The target is a bacterial ubiquitin Mut7-C domain-containing protein: MQIFLKSGGNLRAMLKPDVDYYTRKIEFDGQQTISEILKAISIDSRYVAFIYVDGKVKDFSYVPSDGQTITLQPPVSGG

Our starting nanobody, numbered sequentially, is: DVQLVESGGGLVQPGGSLRLSCAASESLFSGHSVAWYRQGPGEQRELVAVIALDGRAPYADSVKGRFTISRDNAKNMVYLLMSNLRPEDTAVYYCNRMGGYPWGQGTQVTVSS

Predicted complex (target, then binder):
Amino acid sequence: MQIFLKSGGNLRAMLKPDVDYYTRKIEFDGQQTISEILKAISIDSRYVAFIYVDGKVKDFSYVPSDGQTITLQPPVSGG
Amino acid sequence: DVQLVESGGGLVQPGGSLRLSCAASESLFSGHSVAWYRQGPGEQRELVAVIALDGRAPYADSVKGRFTISRDNAKNMVYLLMSNLRPEDTAVYYCNRMGGYPWGQGTQVTVSS
Repeated sequence: MQIFLKSGGNLRAMLKPDVDYYTRKIEFDGQQTISEILKAISIDSRYVAFIYVDGKVKDFSYVPSDGQTITLQPPVSGG
Repeated sequence: DVQLVESGGGLVQPGGSLRLSCAASESLFSGHSVAWYRQGPGEQRELVAVIALDGRAPYADSVKGRFTISRDNAKNMVYLLMSNLRPEDTAVYYCNRMGGYPWGQGTQVTVSS
């Protein structure tokens, strides 16, 4: 199974994009929640304000389908 | 142990309003986005609204324009103002750190037709 995590802002550097400027491909076996995926790549959930899939807000317990793009938005960076 | 306490539910007529409250025994929500969910009879728990630390708040399509999520960071409180309630809004309502913390008992909202 593979998915694509997409982010900008302060989260982009931690994401380490490898498909395009904003996007990292993640490959794994079986089903994983967003929480488990983030933990596997060492991203603390505090850096994620919102999770979107197909324009709809999701939470950390969402289990992506193969080939989905998951957009992660960080907290406001302009403090 | 840190606990979530949802409150403010009740029985209301269609078109009515309620304000739900979400409290934690500690600063559980500090630095986190917090969300309200609901679970109707025989249904899966569904995400209703999310509020970030900075106040930005996306909503599920089913509640846009009727529900308003807000937070008071000094009091570690999150609220859901529900307006123009419909029978299909009947559910147990829960708050949580986006599914990343054990669930509270929730608060029942019943909108009688």

Every structure and binding outcome here is computed, not measured.

## Round 1

H32→V with R56→Q, in the binder's binding region, is predicted to disfavor binding. V32 still packs on target R46, but Q56 loses arginine's hydrogen bond to the target's P74 backbone, and binder S33 stops packing on target A49. Either loss might matter; we keep the starting design.

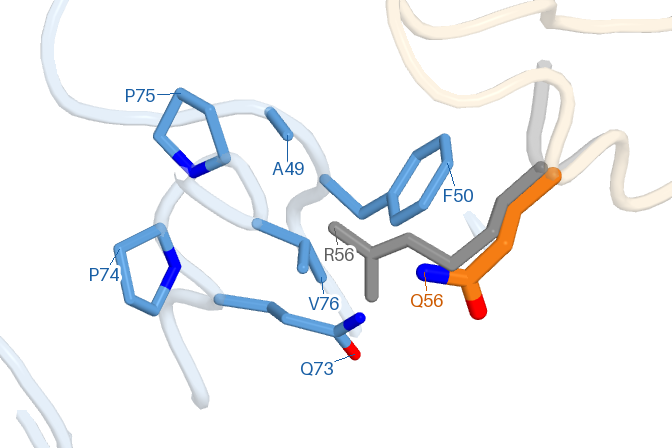
R56→Q near target F50 and P74, with the old side chain gray, the new one orange and target residues blue. In every panel, a dashed line is a polar contact in that particular model; some don't hold up in repeat predictions, and the text doesn't count them.

## Round 2

In silico, R56→Q, P58→A and G100→Q should raise affinity. Q56 again gives up the backbone bond, while the small A58 preserves proline's packing on target F50, Y52 and V57. Q100 just reaches target S45 and F60, where glycine made no steady contact. We cannot credit any one mutation, and all three enter the current lead.

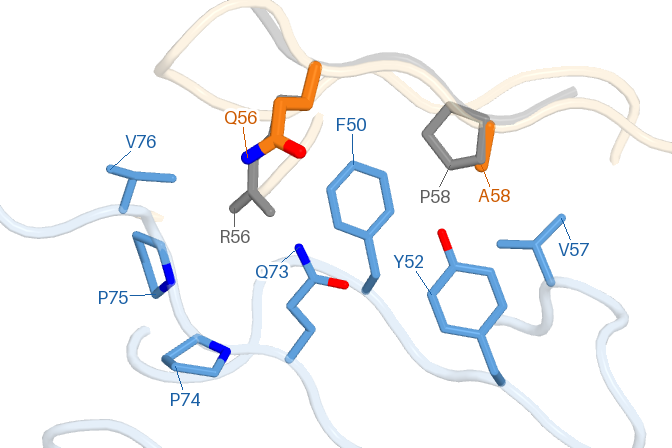
R56→Q and P58→A beside target F50, Y52 and V57.

## Round 3

With H32→D and M98→F in place, predicted binding is far weaker. F98 adds packing on target F50, I51, V57 and K58, but D32 loses target R46 despite their opposite charges, and binder L47 loses target K58. These losses may outweigh the ring's gains.

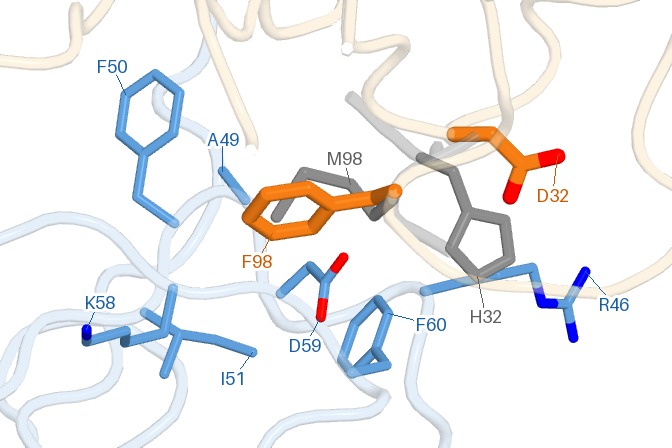
M98→F and H32→D with target R46, F50 and F60.

## Round 4

M98→Y with Y101→G is predicted to favor binding. Tyrosine keeps methionine's contacts with target D59 and F60, adds packing on F50, I51 and K58, and hydrogen-bonds to the I51 and K58 backbones. Binder Q100 also gains a hydrogen bond to target S45. Position 101 makes no steady contact either way, so tyrosine is the likelier contributor. Both mutations carry forward.

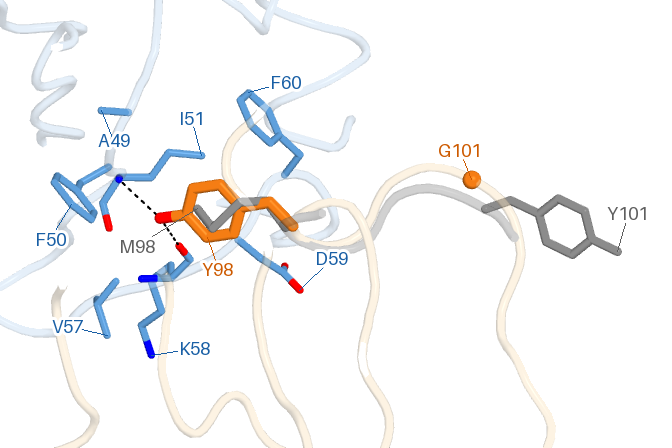
M98→Y and Y101→G, with target I51, K58 and F60.

## Round 5

In silico, V50→G, D54→P and G99→D should lower affinity sharply. G50 surrenders most packing on target F50, and P54 loses a hydrogen bond to the target's V76 backbone, though binder Q56 picks one up. D99 bonds to target S61 but sits near the like-charged D59, suggesting repulsion. Binder Y98 also loses its backbone bond to target F60.

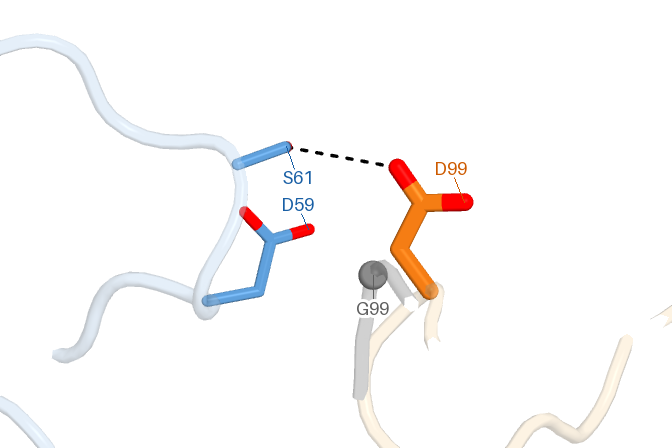
G99→D beside target D59 and S61.

## Round 6

With G31→D and Q100→T, the binder is expected to bind about as well. Position 31 still only grazes target R46. T100 keeps packing on target F60 but drops the S45 hydrogen bond; binder H32 now contacts both, perhaps compensating. The current lead stays.

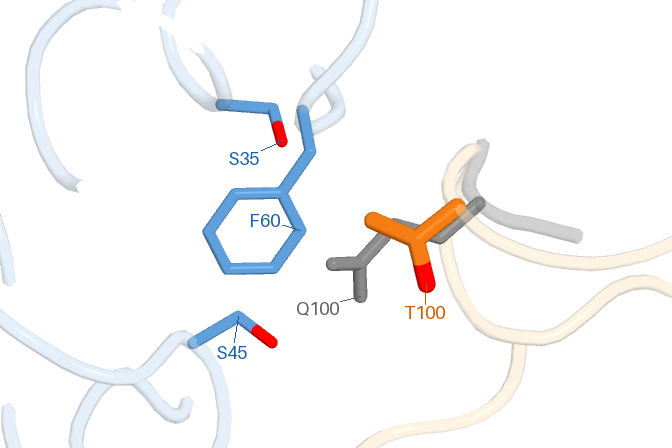
Q100→T near target S45 and F60.

## Round 7

Together, A58→L, Y59→L and Y98→F have a roughly neutral predicted influence. F98 loses tyrosine's side-chain hydrogen bonds, and binder D61 loses its salt bridge to target K56. L59 makes no steady contact, while L58 adds packing on target Y52. The hydroxyl seems dispensable in this combination, but nothing carries forward.

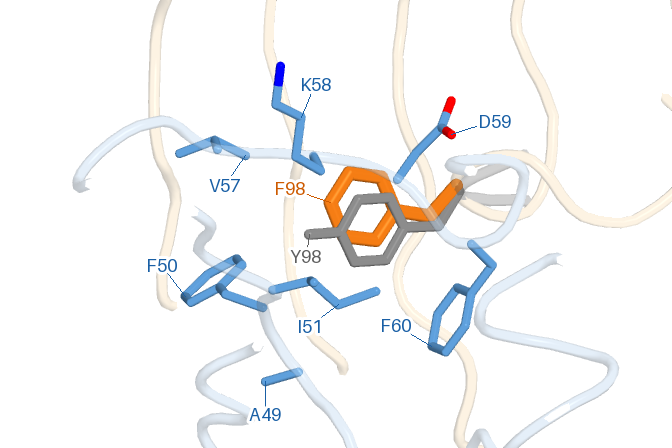
Y98→F among target I51, K58 and F60.

## Round 8

In silico, Y98→N and Q100→S should lower affinity greatly. N98 retains only packing on target F60, and S100 loses both S45 and F60. These shorter polar side chains apparently cannot span the same surface.

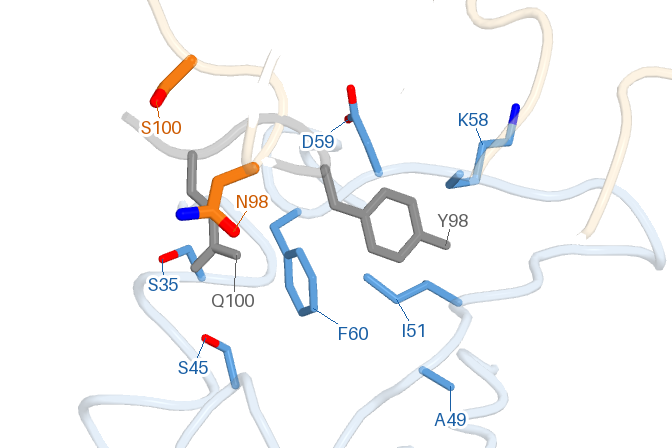
Y98→N and Q100→S with target S45, I51 and F60.

## Round 9

With V50→M and Y98→M in place, modelled binding is far worse. Returning to M98 removes tyrosine's contacts with target F50, I51 and K58, which supports our reading of round 4. However, M50 also reaches target V57 as binder A58 loses it, so both mutations may contribute.

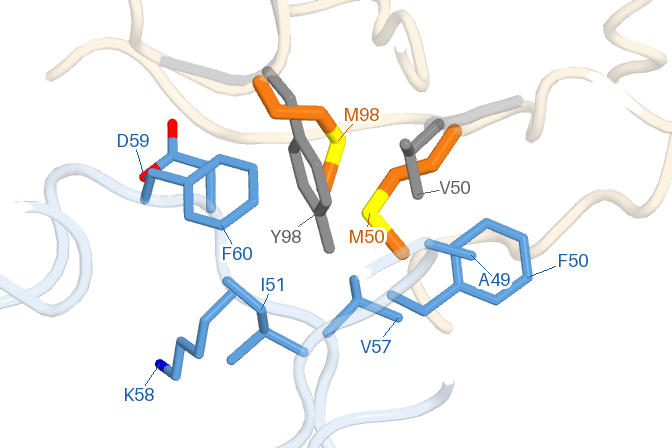
Y98→M and V50→M with target F50, I51 and V57.

## Round 10

S33→R with Y98→H is predicted to strongly disfavor binding. R33 trades serine's hydrogen bond to the target's A49 backbone for bonds to the S45 and V48 backbones. H98 touches only target F60, and binder Q100 loses its bond to target S45. Histidine's smaller, more polar ring looks a poor substitute, though arginine may share responsibility.

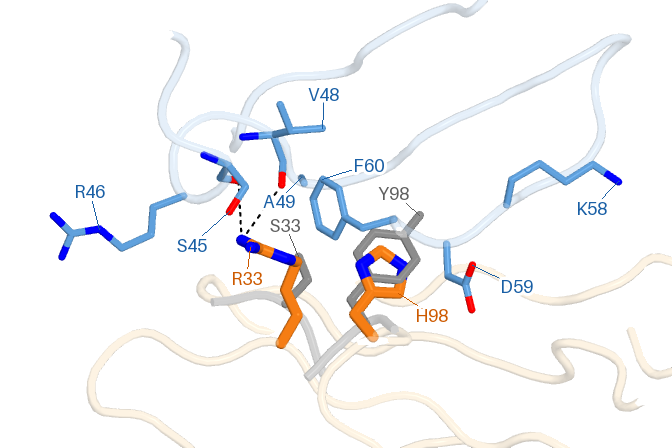
Y98→H and S33→R near target S45, V48 and F60.

## Round 11

In silico, G31→I and H32→V should raise affinity. V32 keeps target R46 and adds A49 and P75, nonpolar partners that suit valine. I31 makes no steady contact, and binder D54 loses its hydrogen bond to target V76. Remember that V32 reached only R46 in round 1, so its value probably depends on the surrounding sequence. Both mutations join the current lead.

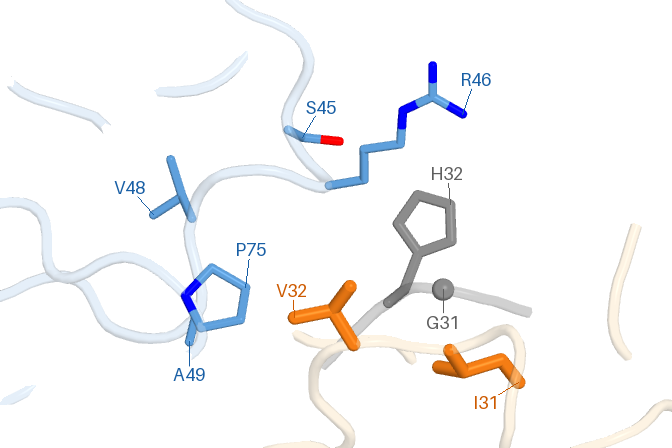
H32→V and G31→I with target R46, A49 and P75.

## Round 12

With A52→V, Y59→L and Y98→I, the binder is expected to bind far worse. It cannot be placed reliably on the target, so we have no new contacts to interpret. Losing tyrosine's network, or crowding target F50 where binder A52 sat, are only possibilities.

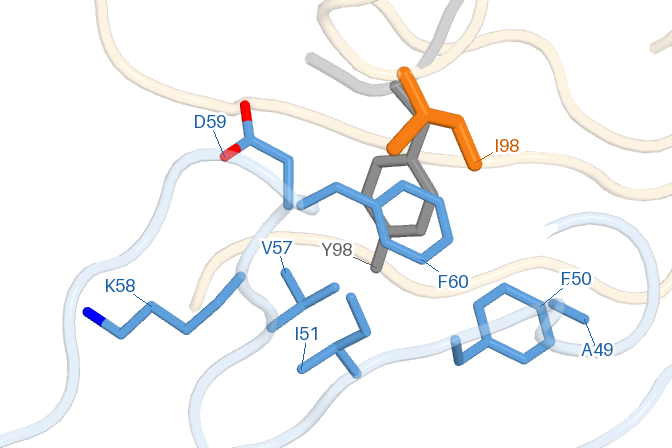
Y98→I with target F50, I51 and F60.

## Round 13

V50→L, D54→N and Q56→E are predicted to disfavor binding heavily. L50 and E56 still pack on target F50, and E56 keeps glutamine's hydrogen bond to target Q73. N54 lets go of target V76, and binder A58 of target Y52. These modest changes do not fully explain so large a drop.

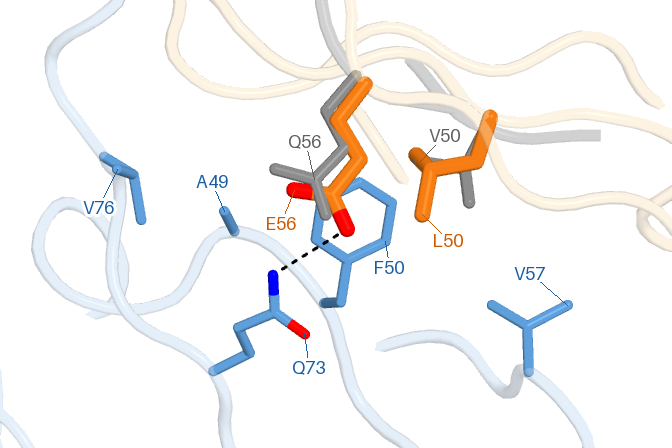
Q56→E and V50→L near target F50 and Q73.

## Round 14

In silico, D54→W and G99→L should lower affinity steeply. Previously, D54 rested on target V76, and G99 skimmed target D59 and S61. Bulky replacements may not fit, but no trustworthy binding arrangement emerges to check that.

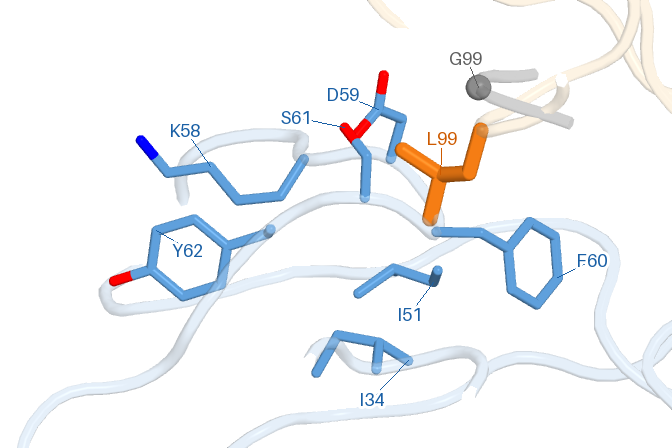
G99→L near target D59 and S61, with the variant laid onto the earlier design's pose.

## Round 15

With A58→F and Y59→W in place, predicted binding weakens. F58 reaches the same target residues as alanine, W59 loses a glancing contact with target V57, and binder D61 loses its salt bridge to target K56. That bridge also broke in the neutral round 7, so it is probably only part of the explanation.

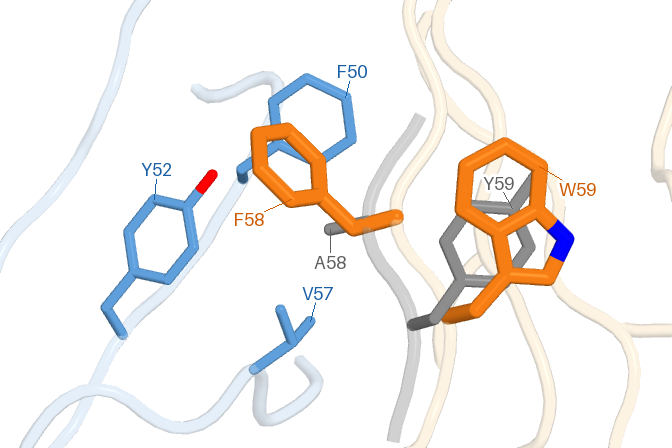
A58→F and Y59→W beside target F50, Y52 and V57.

## Round 16

G99→T with Q100→G is predicted to disfavor binding. T99 packs on target S45 and F60, but glutamine's hydrogen bond to S45 disappears, as does binder Y98's backbone bond to target F60. The new packing apparently fails to compensate.

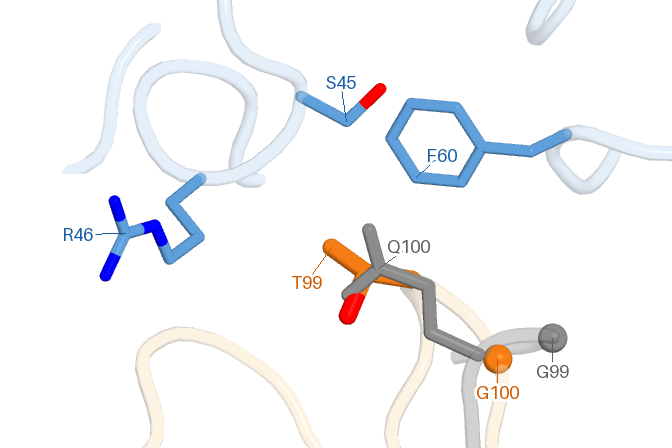
G99→T and Q100→G near target S45 and F60, with the old binder laid onto the new pose.

## What this target wants

Our best design comes from round 11: DVQLVESGGGLVQPGGSLRLSCAASESLFSIVSVAWYRQGPGEQRELVAVIALDGQAAYADSVKGRFTISRDNAKNMVYLLMSNLRPEDTAVYYCNRYGQGPWGQGTQVTVSS

It carries G31→I, H32→V, R56→Q, P58→A, M98→Y, G100→Q and Y101→G, and is predicted to bind far better than the start.

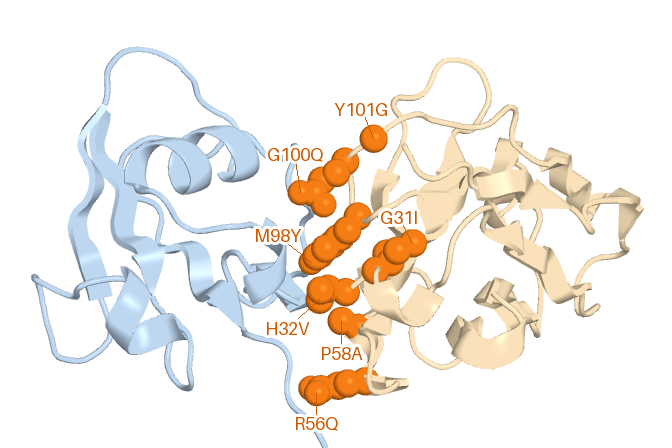
The final complex, with the target pale blue, the binder pale orange and changed side chains as orange spheres.

So what do the predictions favor? First, a large aromatic at binder position 98, preferably tyrosine, lying against target F50, I51 and K58 through F60, with its backbone bonded to F60. Second, compact nonpolar side chains: binder V50, A52 and A58 around target F50, and V32, alongside I31, against target R46, A49 and P75.

Polar contacts complete the interface. Binder S33, Y37, Q56 and Q100 hydrogen-bond to the target's A49 backbone, D59, Q73 and S45, respectively, while binder D61 pairs with target K56.

Because the mutations came in groups, the cautions are tentative. The predictions favor leaving binder V50, D54 and G99 alone, avoiding aspartate at 32 and bulky aromatics at 58, and never trading the large ring at 98 for something smaller.